# Swapping side chains on an antibody against arsenate reductase

The target is arsenate reductase (glutaredoxin) from Gammaproteobacteria.

Target sequence: MKIYFNPNCSKCRHAVAQLDENGTEYEVVRYLEDPISPAEVSDLIDMLADPLEDLVRKDQHFRDLGLVASDYLTKEAVVSLLSTHPKLMQRPIIVRDGVAAIARTPEKVEELAS

Starting antibody Fv, numbered sequentially along each chain: VH: QVQLQESGGGLVNLGGSMTLSCVASGFTSFSSAMSWVRQTPEKTLELVAAIENNDGETYYPDTLKGRVTISRDNAKKTLYLQMSSLNFEDTALYYCARPLVFPLPFAYWGQGTTVTVSS VL: DIELTQSPPSLPVSLGDQVSISCRSSQSVLRSEGSSFLHWYLQKPGQSPKLVIYKVKNRFSGVPDRFSGSGSGTDFTLKISRVAAEDLGLYFCSQTVQYPWTFGSGTKLEIK

This is the structural model for those sequences.
């Protein structure tokens, strides 16, 4: 099991705390310190259970860059964006047994941990 | 490690009722989406009922609506299927099943429990 | 409901053969642009179904790389490059794009 993790994200910290409490083993991927390749982003998208557009954060940073949400509905567009702007990737992402999901709730973490 | 085990099948009279159970073990929790899937004697697979994680929404095919009920007891890690007004088309092997993560396909299946409807 | 039609219904083979199984959906199996929720199961005799491929081409954990999936639109294919004895059984495609989730008509892979 891998978790794509940002230490400044409360959802990431809660997910790790939940995994630790349950005794689940996992590897932390610090994708903001060690940037993930376009190929790795492409693999995440292929494994993703969630809608593709949910992988892109549409926060103030997204708006400050002048981006438009309707431009990021294809795999190629999302790979390009997240490879160059990794802070816009939604987190945490848990990968287990070749499956990836955005794990922002205790319930989603439980689904992936079991 | 992880296991799903169905029980409660058997012979039942036409128009009768029964409740199937599925006990989960080896999972860290029991709040995930769960389903009942049946396999007919012709080997056709059919979704019978589904219950989504935590919001509790349920789904029933139109042909079964009103005579089947899916429910669960999280403390017992047990999924239930209540069936009534049973007919010959309900004769099947009934599996409980769980996706790895919704809405991906079923990664975990039990061994099944057989329901046979007789006159 | 989304109907899934498989062909052939029976596929006699020799071990080591390359085989292909077809699945056609009656309508789109897209959940989002470029994301088809079309999957493959194998049911060995006397066993419950086991997941092989999910989302067209992703091999589930423990599935050998001789299994591959492809397709787009409404036409999908499961390929086995070198059939082994443990690959024999009943193959189902399935969709999880809308309720009811449905299963294909089945393809029996068996020895000649």
């Amino acid at each position: 099991m891998k978790i794509y993790f940002n230490p400044n994200c409360s959802k990431c910290r809660h997910a790790v705390a939940q995994l630790d409490e349950n005794g689940t083993e996992y590897e932390v991927v610090r994708y903001l310190e060690d940037p993930i390749s376009p190929a790795e982003v492409s693999d995440l998208i292929d494994m993703l259970a969630d809608p593709l557009e949910d992988l892109v954060r549409k926060d103030q940073h997204f708006r400050d860059l002048g981006l438009v949400a309707s431009d990021y509905l294809t795999k190629e567009a999302v790979v390009s964006l997240l490879s160059t702007h990794p802070k816009l990737m939604q987190r945490p992402i848990i990968v287990r047994d070749g499956v990836a999901a955005i794990a922002r709730t205790p319930e989603k973490v439980e689904e992936l941990a079991s | 490690q992880v296991q799903l085990q169905e029980s409660g099948g058997g012979l039942v009279n036409l128009g009768g009722s029964m409740t199937l159970s599925c006990v989960a073990s080896g999972f860290t929790s029991f709040s995930s989406a769960m389903s009942w899937v049946r396999q007919t004697p012709e080997k056709t697979l059919e979704l019978v009922a589904a219950i989504e994680n935590n919001d509790g929404e349920t789904y029933y095919p139109d042909t079964l609506k009103g005579r089947v009920t899916i429910s669960r007891d999280n403390a017992k890690k047990t999924l239930y299927l209540q069936m009534s007004s049973l007919n010959f088309e309900d004769t099947a092997l009934y599996y409980c099943a769980r996706p790895l993560v919704f809405p991906l396909p079923f990664a975990y299946w039990g061994q099944g429990t057989t329901v046979t409807v007789s006159s | 409901d989304i109907e899934l039609t498989q062909s052939p219904p029976s596929l006699p083979v020799s071990l080591g053969d390359q085989v292909s199984i077809s699945c056609r959906s009656s309508q789109s199996v897209l959940r989002s642009e470029g994301s088809s929720f079309l999957h493959w199961y194998l049911q060995k005799p006397g066993q419950s179904p086991k997941l092989v491929i999910y989302k067209v081409k992703n091999r589930f954990s423990g599935v050998p790389d001789r299994f591959s999936g492809s397709g787009s639109g409404t036409d999908f294919t499961l390929k086995i490059s070198r059939v082994a004895a443990e690959d024999l059984g009943l193959y189902f495609c399935s969709q999880t794009v809308q309720y009811p989730w449905t299963f294909g008509s089945g393809t029996k892979l068996e020895i000649k």

Every structure and outcome here is a model's prediction, and none has been measured in an assay.

Trial 1. Heavy-chain Ser29→Gly, in CDR-H1, ranks better than the starting design. The serine rests against the target's Glu110 and hydrogen-bonds to it. Glycine makes a bond through its backbone instead, and the backbone of heavy-chain Ser31 gains one too. Losing the side chain may let the loop present its backbone to the carboxylate. This design becomes the template, the running best on which new swaps are made.

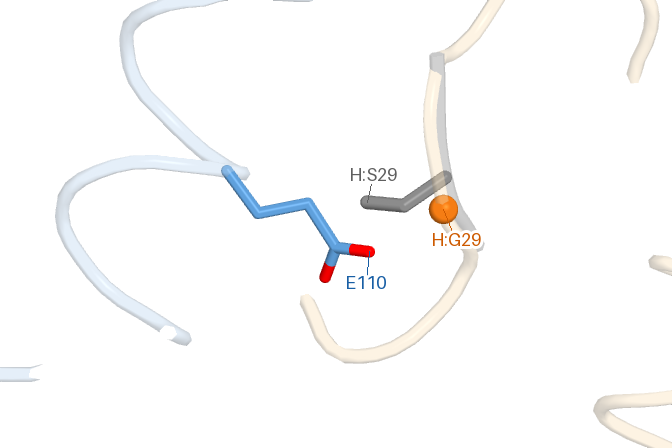
Heavy-chain Ser29→Gly beside target Glu110, with the old side chain in gray, the new one in orange and the target in blue. Only one of the repeated predictions is pictured each time, with dashes for its possible hydrogen bonds; the text follows the consensus of the predictions, so the two can differ.

Trial 2. Heavy-chain Ser31→Arg in CDR-H1, together with light-chain Phe37→Tyr in CDR-L1, scores far below the template. Ser31 hydrogen-bonds to the target's Glu110, while Phe37 only grazes target Ala49. The variant cannot be placed on the target with confidence, so there are no new contacts to read and no way to divide the blame. Both swaps are dropped.

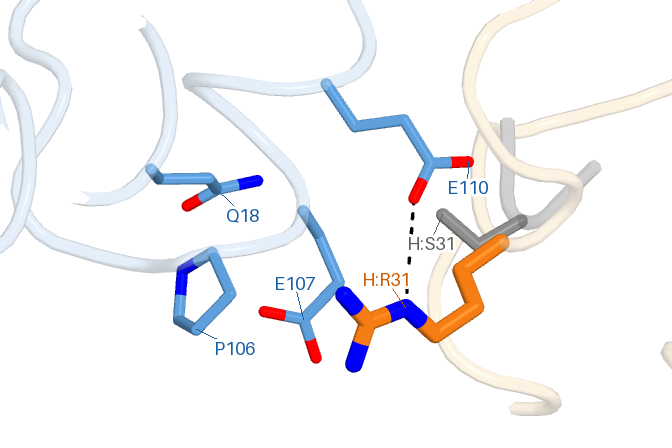
Heavy-chain Ser31→Arg with target Gln18, Pro106, Glu107 and Glu110.

Trial 3. Heavy-chain Leu100→Trp, in CDR-H3, comes out far behind in the prediction. Leucine lies against the target's Val99, and tryptophan extends that contact to Asp97. Meanwhile, heavy-chain Phe27 loses target Ser114 and heavy-chain Val101 loses target Lys108. The rigid ring seems to reach further at its neighbors' expense, and the template keeps leucine.

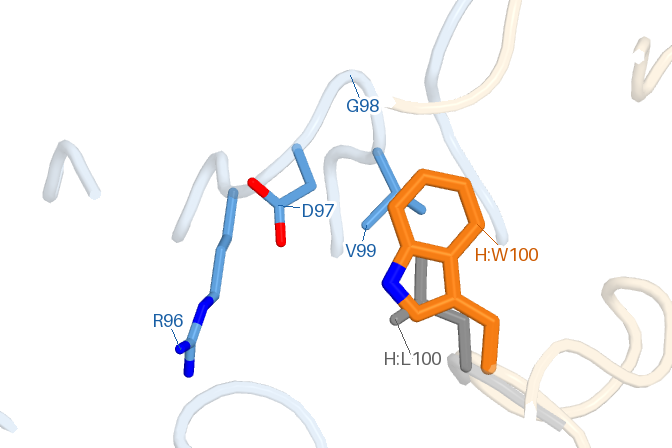
Heavy-chain Leu100→Trp with target Arg96, Asp97, Gly98 and Val99.

Trial 4. Heavy-chain Asn54→His, in CDR-H2, ranks about level with the template. Asparagine touches and hydrogen-bonds to the target's Glu107, whereas histidine hardly reaches it. That bond apparently contributes little. The template is unchanged.

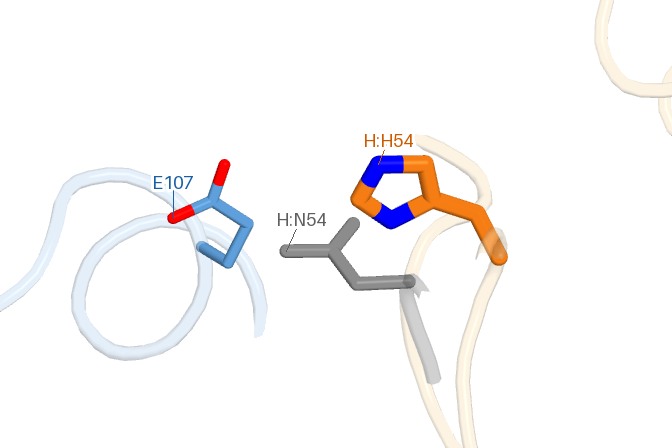
Heavy-chain Asn54→His beside target Glu107.

Trial 5. Heavy-chain Leu100→Arg scores far above the template. Arginine preserves leucine's contact with the target's Val99, forms a salt bridge with Asp97, and hydrogen-bonds to the backbone of Glu111, Leu112 and Ser114. Light-chain Lys57 also settles against target Asp46.

The site lies where the target's last helix ends, and backbone carbonyls exposed at a helix end are natural partners for a positive group. Arginine can serve them and the aspartate at once, which neither leucine nor tryptophan can do. That probably outweighs the like charge of nearby target Arg96. Arg100 joins the template.

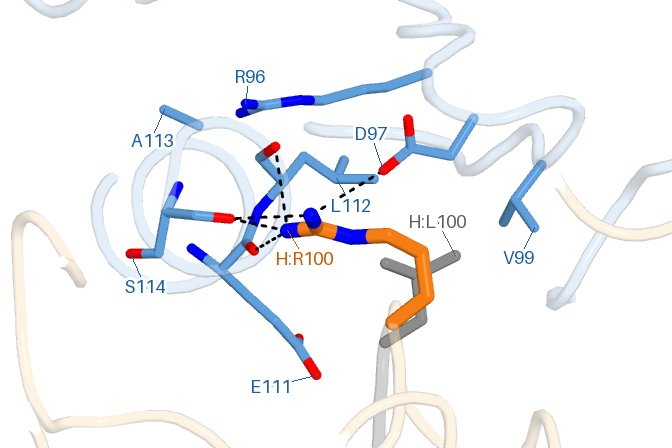
Heavy-chain Leu100→Arg with target Arg96, Asp97, Val99 and Glu111 through Ser114.

Trial 6. Heavy-chain Gly29→Lys plus light-chain Lys55→Val, in CDR-L2, is predicted to be very harmful. Gly29 now only brushes the target's Glu110 and Ser114, but Lys55 hydrogen-bonds to the backbone of target Ile45, Asp46 and Leu48, at another helix end. The variant yields no reliable pose. Valine cannot make those bonds, which makes it a plausible culprit, though the new lysine may also matter. Neither is kept.

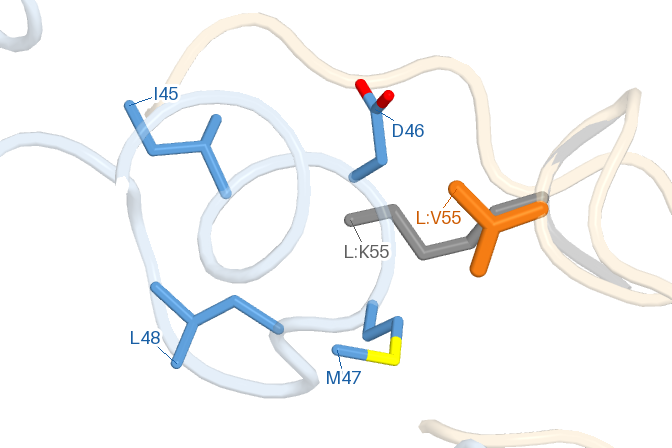
Light-chain Lys55→Val, laid onto the template's pose, with target Ile45, Asp46, Met47 and Leu48.

Trial 7. With heavy-chain Arg100→Leu and light-chain Glu33→Ser in CDR-L1, the design ranks far worse. Leucine retains the target's Val99 but gives up the salt bridge and backbone bonds. At light-chain position 33, contact shifts from target Thr74 to Pro51 and Leu52. Given trial 5, losing arginine could explain the drop alone, leaving the serine's effect unknown. The template stands.

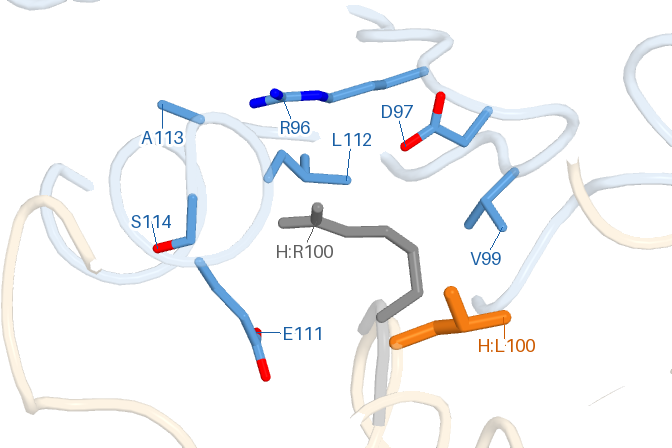
Heavy-chain Arg100→Leu among target Arg96, Asp97, Val99 and Glu111 through Ser114.

Trial 8. Heavy-chain Leu104→Phe, in CDR-H3, scores below the template. Leucine sits against the target's Ala49 and Val99. Phenylalanine touches these and adds Met47 and Leu48, but light-chain Lys57 no longer packs against target Asp46. The patch is hydrophobic, so the likelier problem is shape, with the ring nudging its surroundings. Leucine stays.

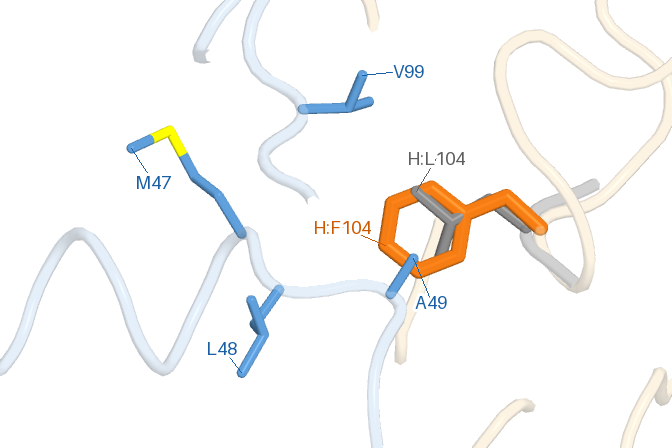
Heavy-chain Leu104→Phe with target Met47, Leu48, Ala49 and Val99.

Trial 9. Pairing heavy-chain Arg100→Leu with light-chain Ser61→Asn, in CDR-L2, leaves the design far behind in the prediction. Asparagine touches the target's Asp97 just as serine does. Leucine again forfeits arginine's polar network, and heavy-chain Val101 loses target Lys108. The missing arginine is the likely cause, and both swaps are discarded.

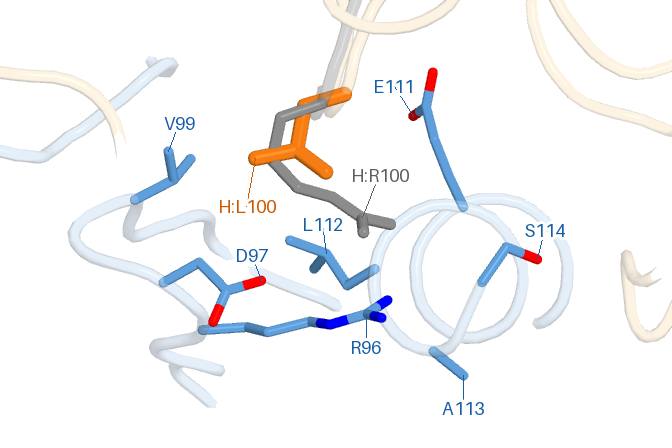
Heavy-chain Arg100→Leu near target Arg96, Asp97, Val99 and Glu111 through Ser114.

Trial 10. Heavy-chain Arg100→Leu combined with light-chain Lys57→Asp, in CDR-L2, ranks far worse. Besides the losses at heavy-chain position 100, the salt bridge from Lys57 to the target's Asp46 disappears. Aspartate might seem suited to nearby target Lys75, but it finds no lasting partner. Heavy-chain Phe30 and Tyr108 gain hydrogen bonds to target Glu110 and Ser114, respectively, without making up the difference. The aspartate's own cost cannot be separated out, and the template holds.

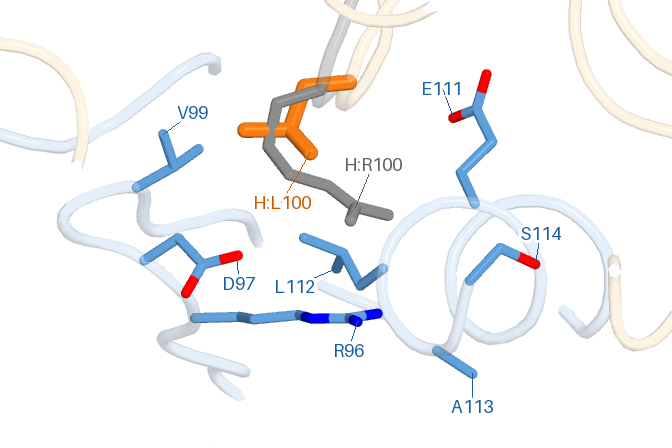
Heavy-chain Arg100→Leu alongside target Arg96, Asp97, Val99 and Glu111 through Ser114.

Trial 11. Light-chain Lys57→Arg and Phe60→Thr, both in CDR-L2, together score far below the template. Lys57 pairs with the target's Asp46 and Phe60 leans on Asp97, but neither replacement holds a steady contact. Heavy-chain Arg100 and Phe102 also lose hydrogen bonds to target Glu111. Keeping the positive charge does not preserve the Asp46 bridge here, although either swap could be responsible. Both are set aside.

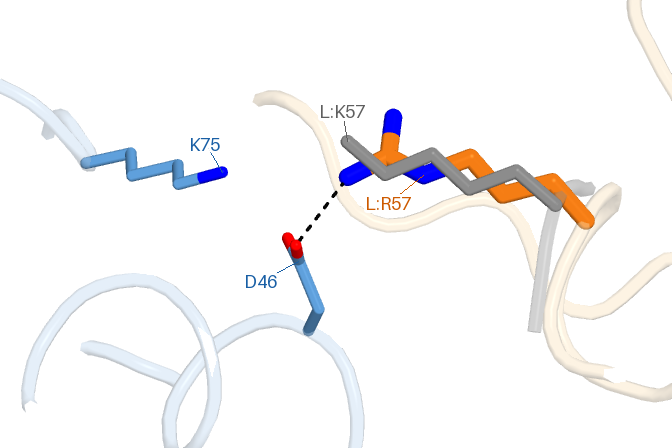
Light-chain Lys57→Arg with target Asp46 and Lys75.

Trial 12. Heavy-chain Leu104→Phe with Tyr108→Arg, also in heavy-chain CDR-H3, is predicted to do considerable harm. Phenylalanine repeats its wider contacts from trial 8, and light-chain Lys57 again loses its packing on the target's Asp46. Tyr108 scarcely meets target Asp97, while arginine bonds to the backbone of target Ser114, a residue heavy-chain Thr28 stops bonding to. The drop exceeds that for phenylalanine alone, suggesting that arginine adds a cost in this pairing. Neither swap carries forward.

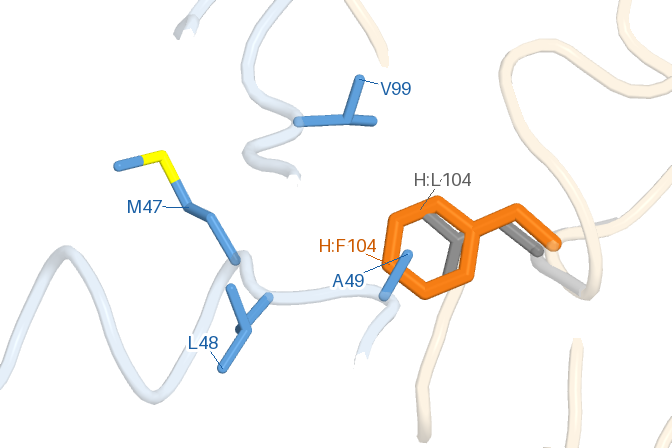
Heavy-chain Leu104→Phe beside target Met47, Leu48, Ala49 and Val99.

Trial 13. Heavy-chain Pro103→Lys in CDR-H3, made with light-chain Phe37→Trp, comes out far behind. Proline rests on the target's Ala49, whereas lysine has no stable contact. Tryptophan meets Ala49 more fully than phenylalanine does, and contacts shuffle elsewhere, with heavy-chain Val101 trading target Lys108 for Ala49 and Val99. Losing proline's rigidity or adding the larger ring could each disturb the fit. The template remains as it is.

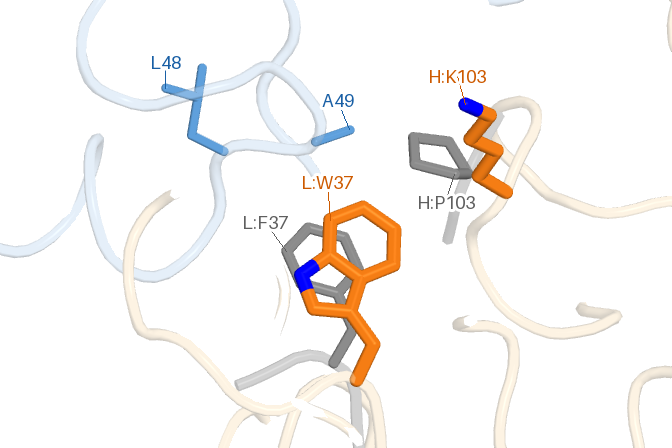
Light-chain Phe37→Trp and heavy-chain Pro103→Lys with target Leu48 and Ala49.

Trial 14. Heavy-chain Ser31→Glu ranks worse. Serine's hydrogen bond to the target's Glu110 gives way to glancing contact with Glu107 and Glu110. A carboxylate cannot normally donate that bond and is probably repelled by these acids. Arginine offered the opposite charge in trial 2 without benefit, albeit alongside another swap, so small size may matter too. Serine stays.

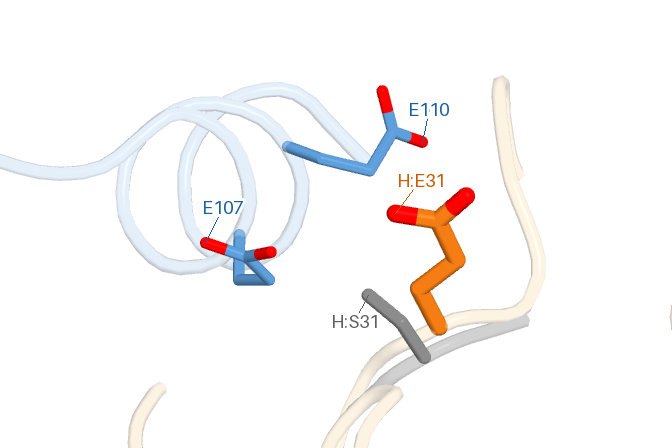
Heavy-chain Ser31→Glu with target Glu107 and Glu110.

Trial 15. Light-chain Ser32→Phe and Glu33→Pro, neighbors in CDR-L1, come out ahead in the prediction. Ser32 just skims the target's Leu52 and Glu53, while phenylalanine lies against Asp50 and Pro51. Proline gives up glutamate's contact with target Thr74 and lightly touches Leu52, Glu53 and Leu73. Light-chain Phe60 also gains target Val99, and heavy-chain Arg98 takes over from Thr28 in bonding to target Ser114.

Aromatic rings pack well against proline, and removing glutamate may ease repulsion from this acidic stretch of the target. Neither swap is tested alone, so the credit goes to the pair, and both enter the template.

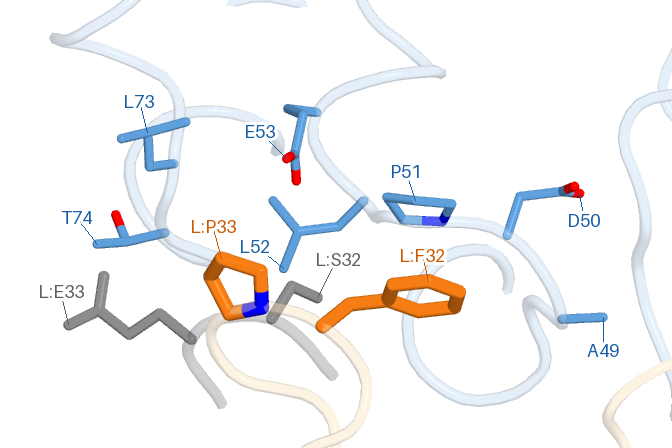
Light-chain Ser32→Phe and Glu33→Pro with target Ala49 through Glu53, Leu73 and Thr74.

Trial 16. Light-chain Phe60→Lys scores below the template. Phenylalanine covers the target's Asp97 and Val99, but lysine engages neither, despite the available negative charge. Heavy-chain Arg100 also loses its packing against Asp97. Threonine likewise made no steady contact here in trial 11, so the ring's broad surface appears to be what matters. Phenylalanine is retained.

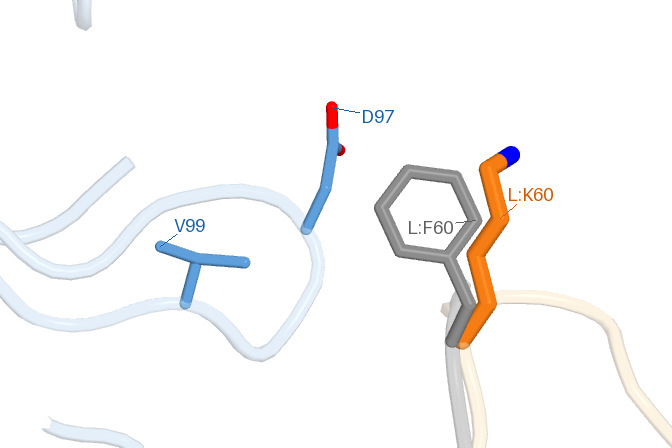
Light-chain Phe60→Lys with target Asp97 and Val99.

The best design overall comes from trial 15 and carries heavy-chain Ser29→Gly and Leu100→Arg with light-chain Ser32→Phe and Glu33→Pro. It ranks far better than the start, and its interface is predicted with confidence.

Final sequence: VH: QVQLQESGGGLVNLGGSMTLSCVASGFTGFSSAMSWVRQTPEKTLELVAAIENNDGETYYPDTLKGRVTISRDNAKKTLYLQMSSLNFEDTALYYCARPRVFPLPFAYWGQGTTVTVSS VL: DIELTQSPPSLPVSLGDQVSISCRSSQSVLRFPGSSFLHWYLQKPGQSPKLVIYKVKNRFSGVPDRFSGSGSGTDFTLKISRVAAEDLGLYFCSQTVQYPWTFGSGTKLEIK

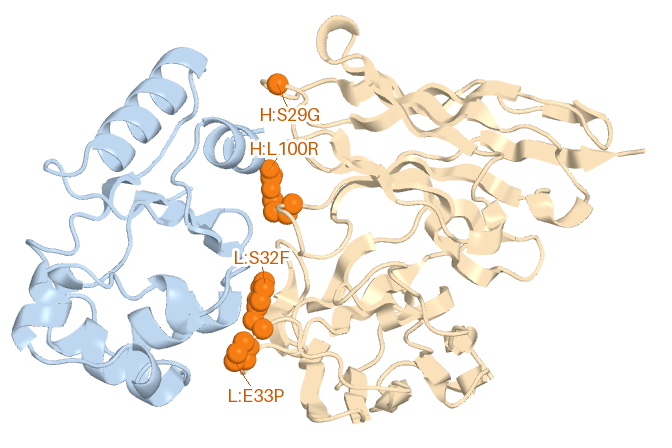
The whole final complex, with the target in pale blue, the antibody in pale orange and side chains that differ from the start as orange spheres.

What does this target want from a binder? The predictions favor positive side chains placed where they can reach acids and exposed backbone. The clearest case is heavy-chain Arg100, which links target Asp97 to the end of the last helix. Light-chain Lys55 and Lys57 play a similar part around target Asp46, though they are only ever swapped in pairs with other positions.

The target's Ala49, Val99 and Leu112 are best served in these models by the compact hydrophobic residues at heavy-chain Val101, Pro103 and Leu104. Aromatic rings suit light-chain position 60, over target Asp97 and Val99, and light-chain position 32, against target Pro51, when accompanied by Pro33. Near target Glu110, the predictions favor small residues that can donate hydrogen bonds, as heavy-chain Gly29 and Ser31 do.

They disfavor large rings at heavy-chain positions 100 and 104, an acid facing target Glu107 and Glu110, and lysine in place of light-chain Phe60. Extra contacts or a complementary charge appear to help only when the neighboring interactions survive.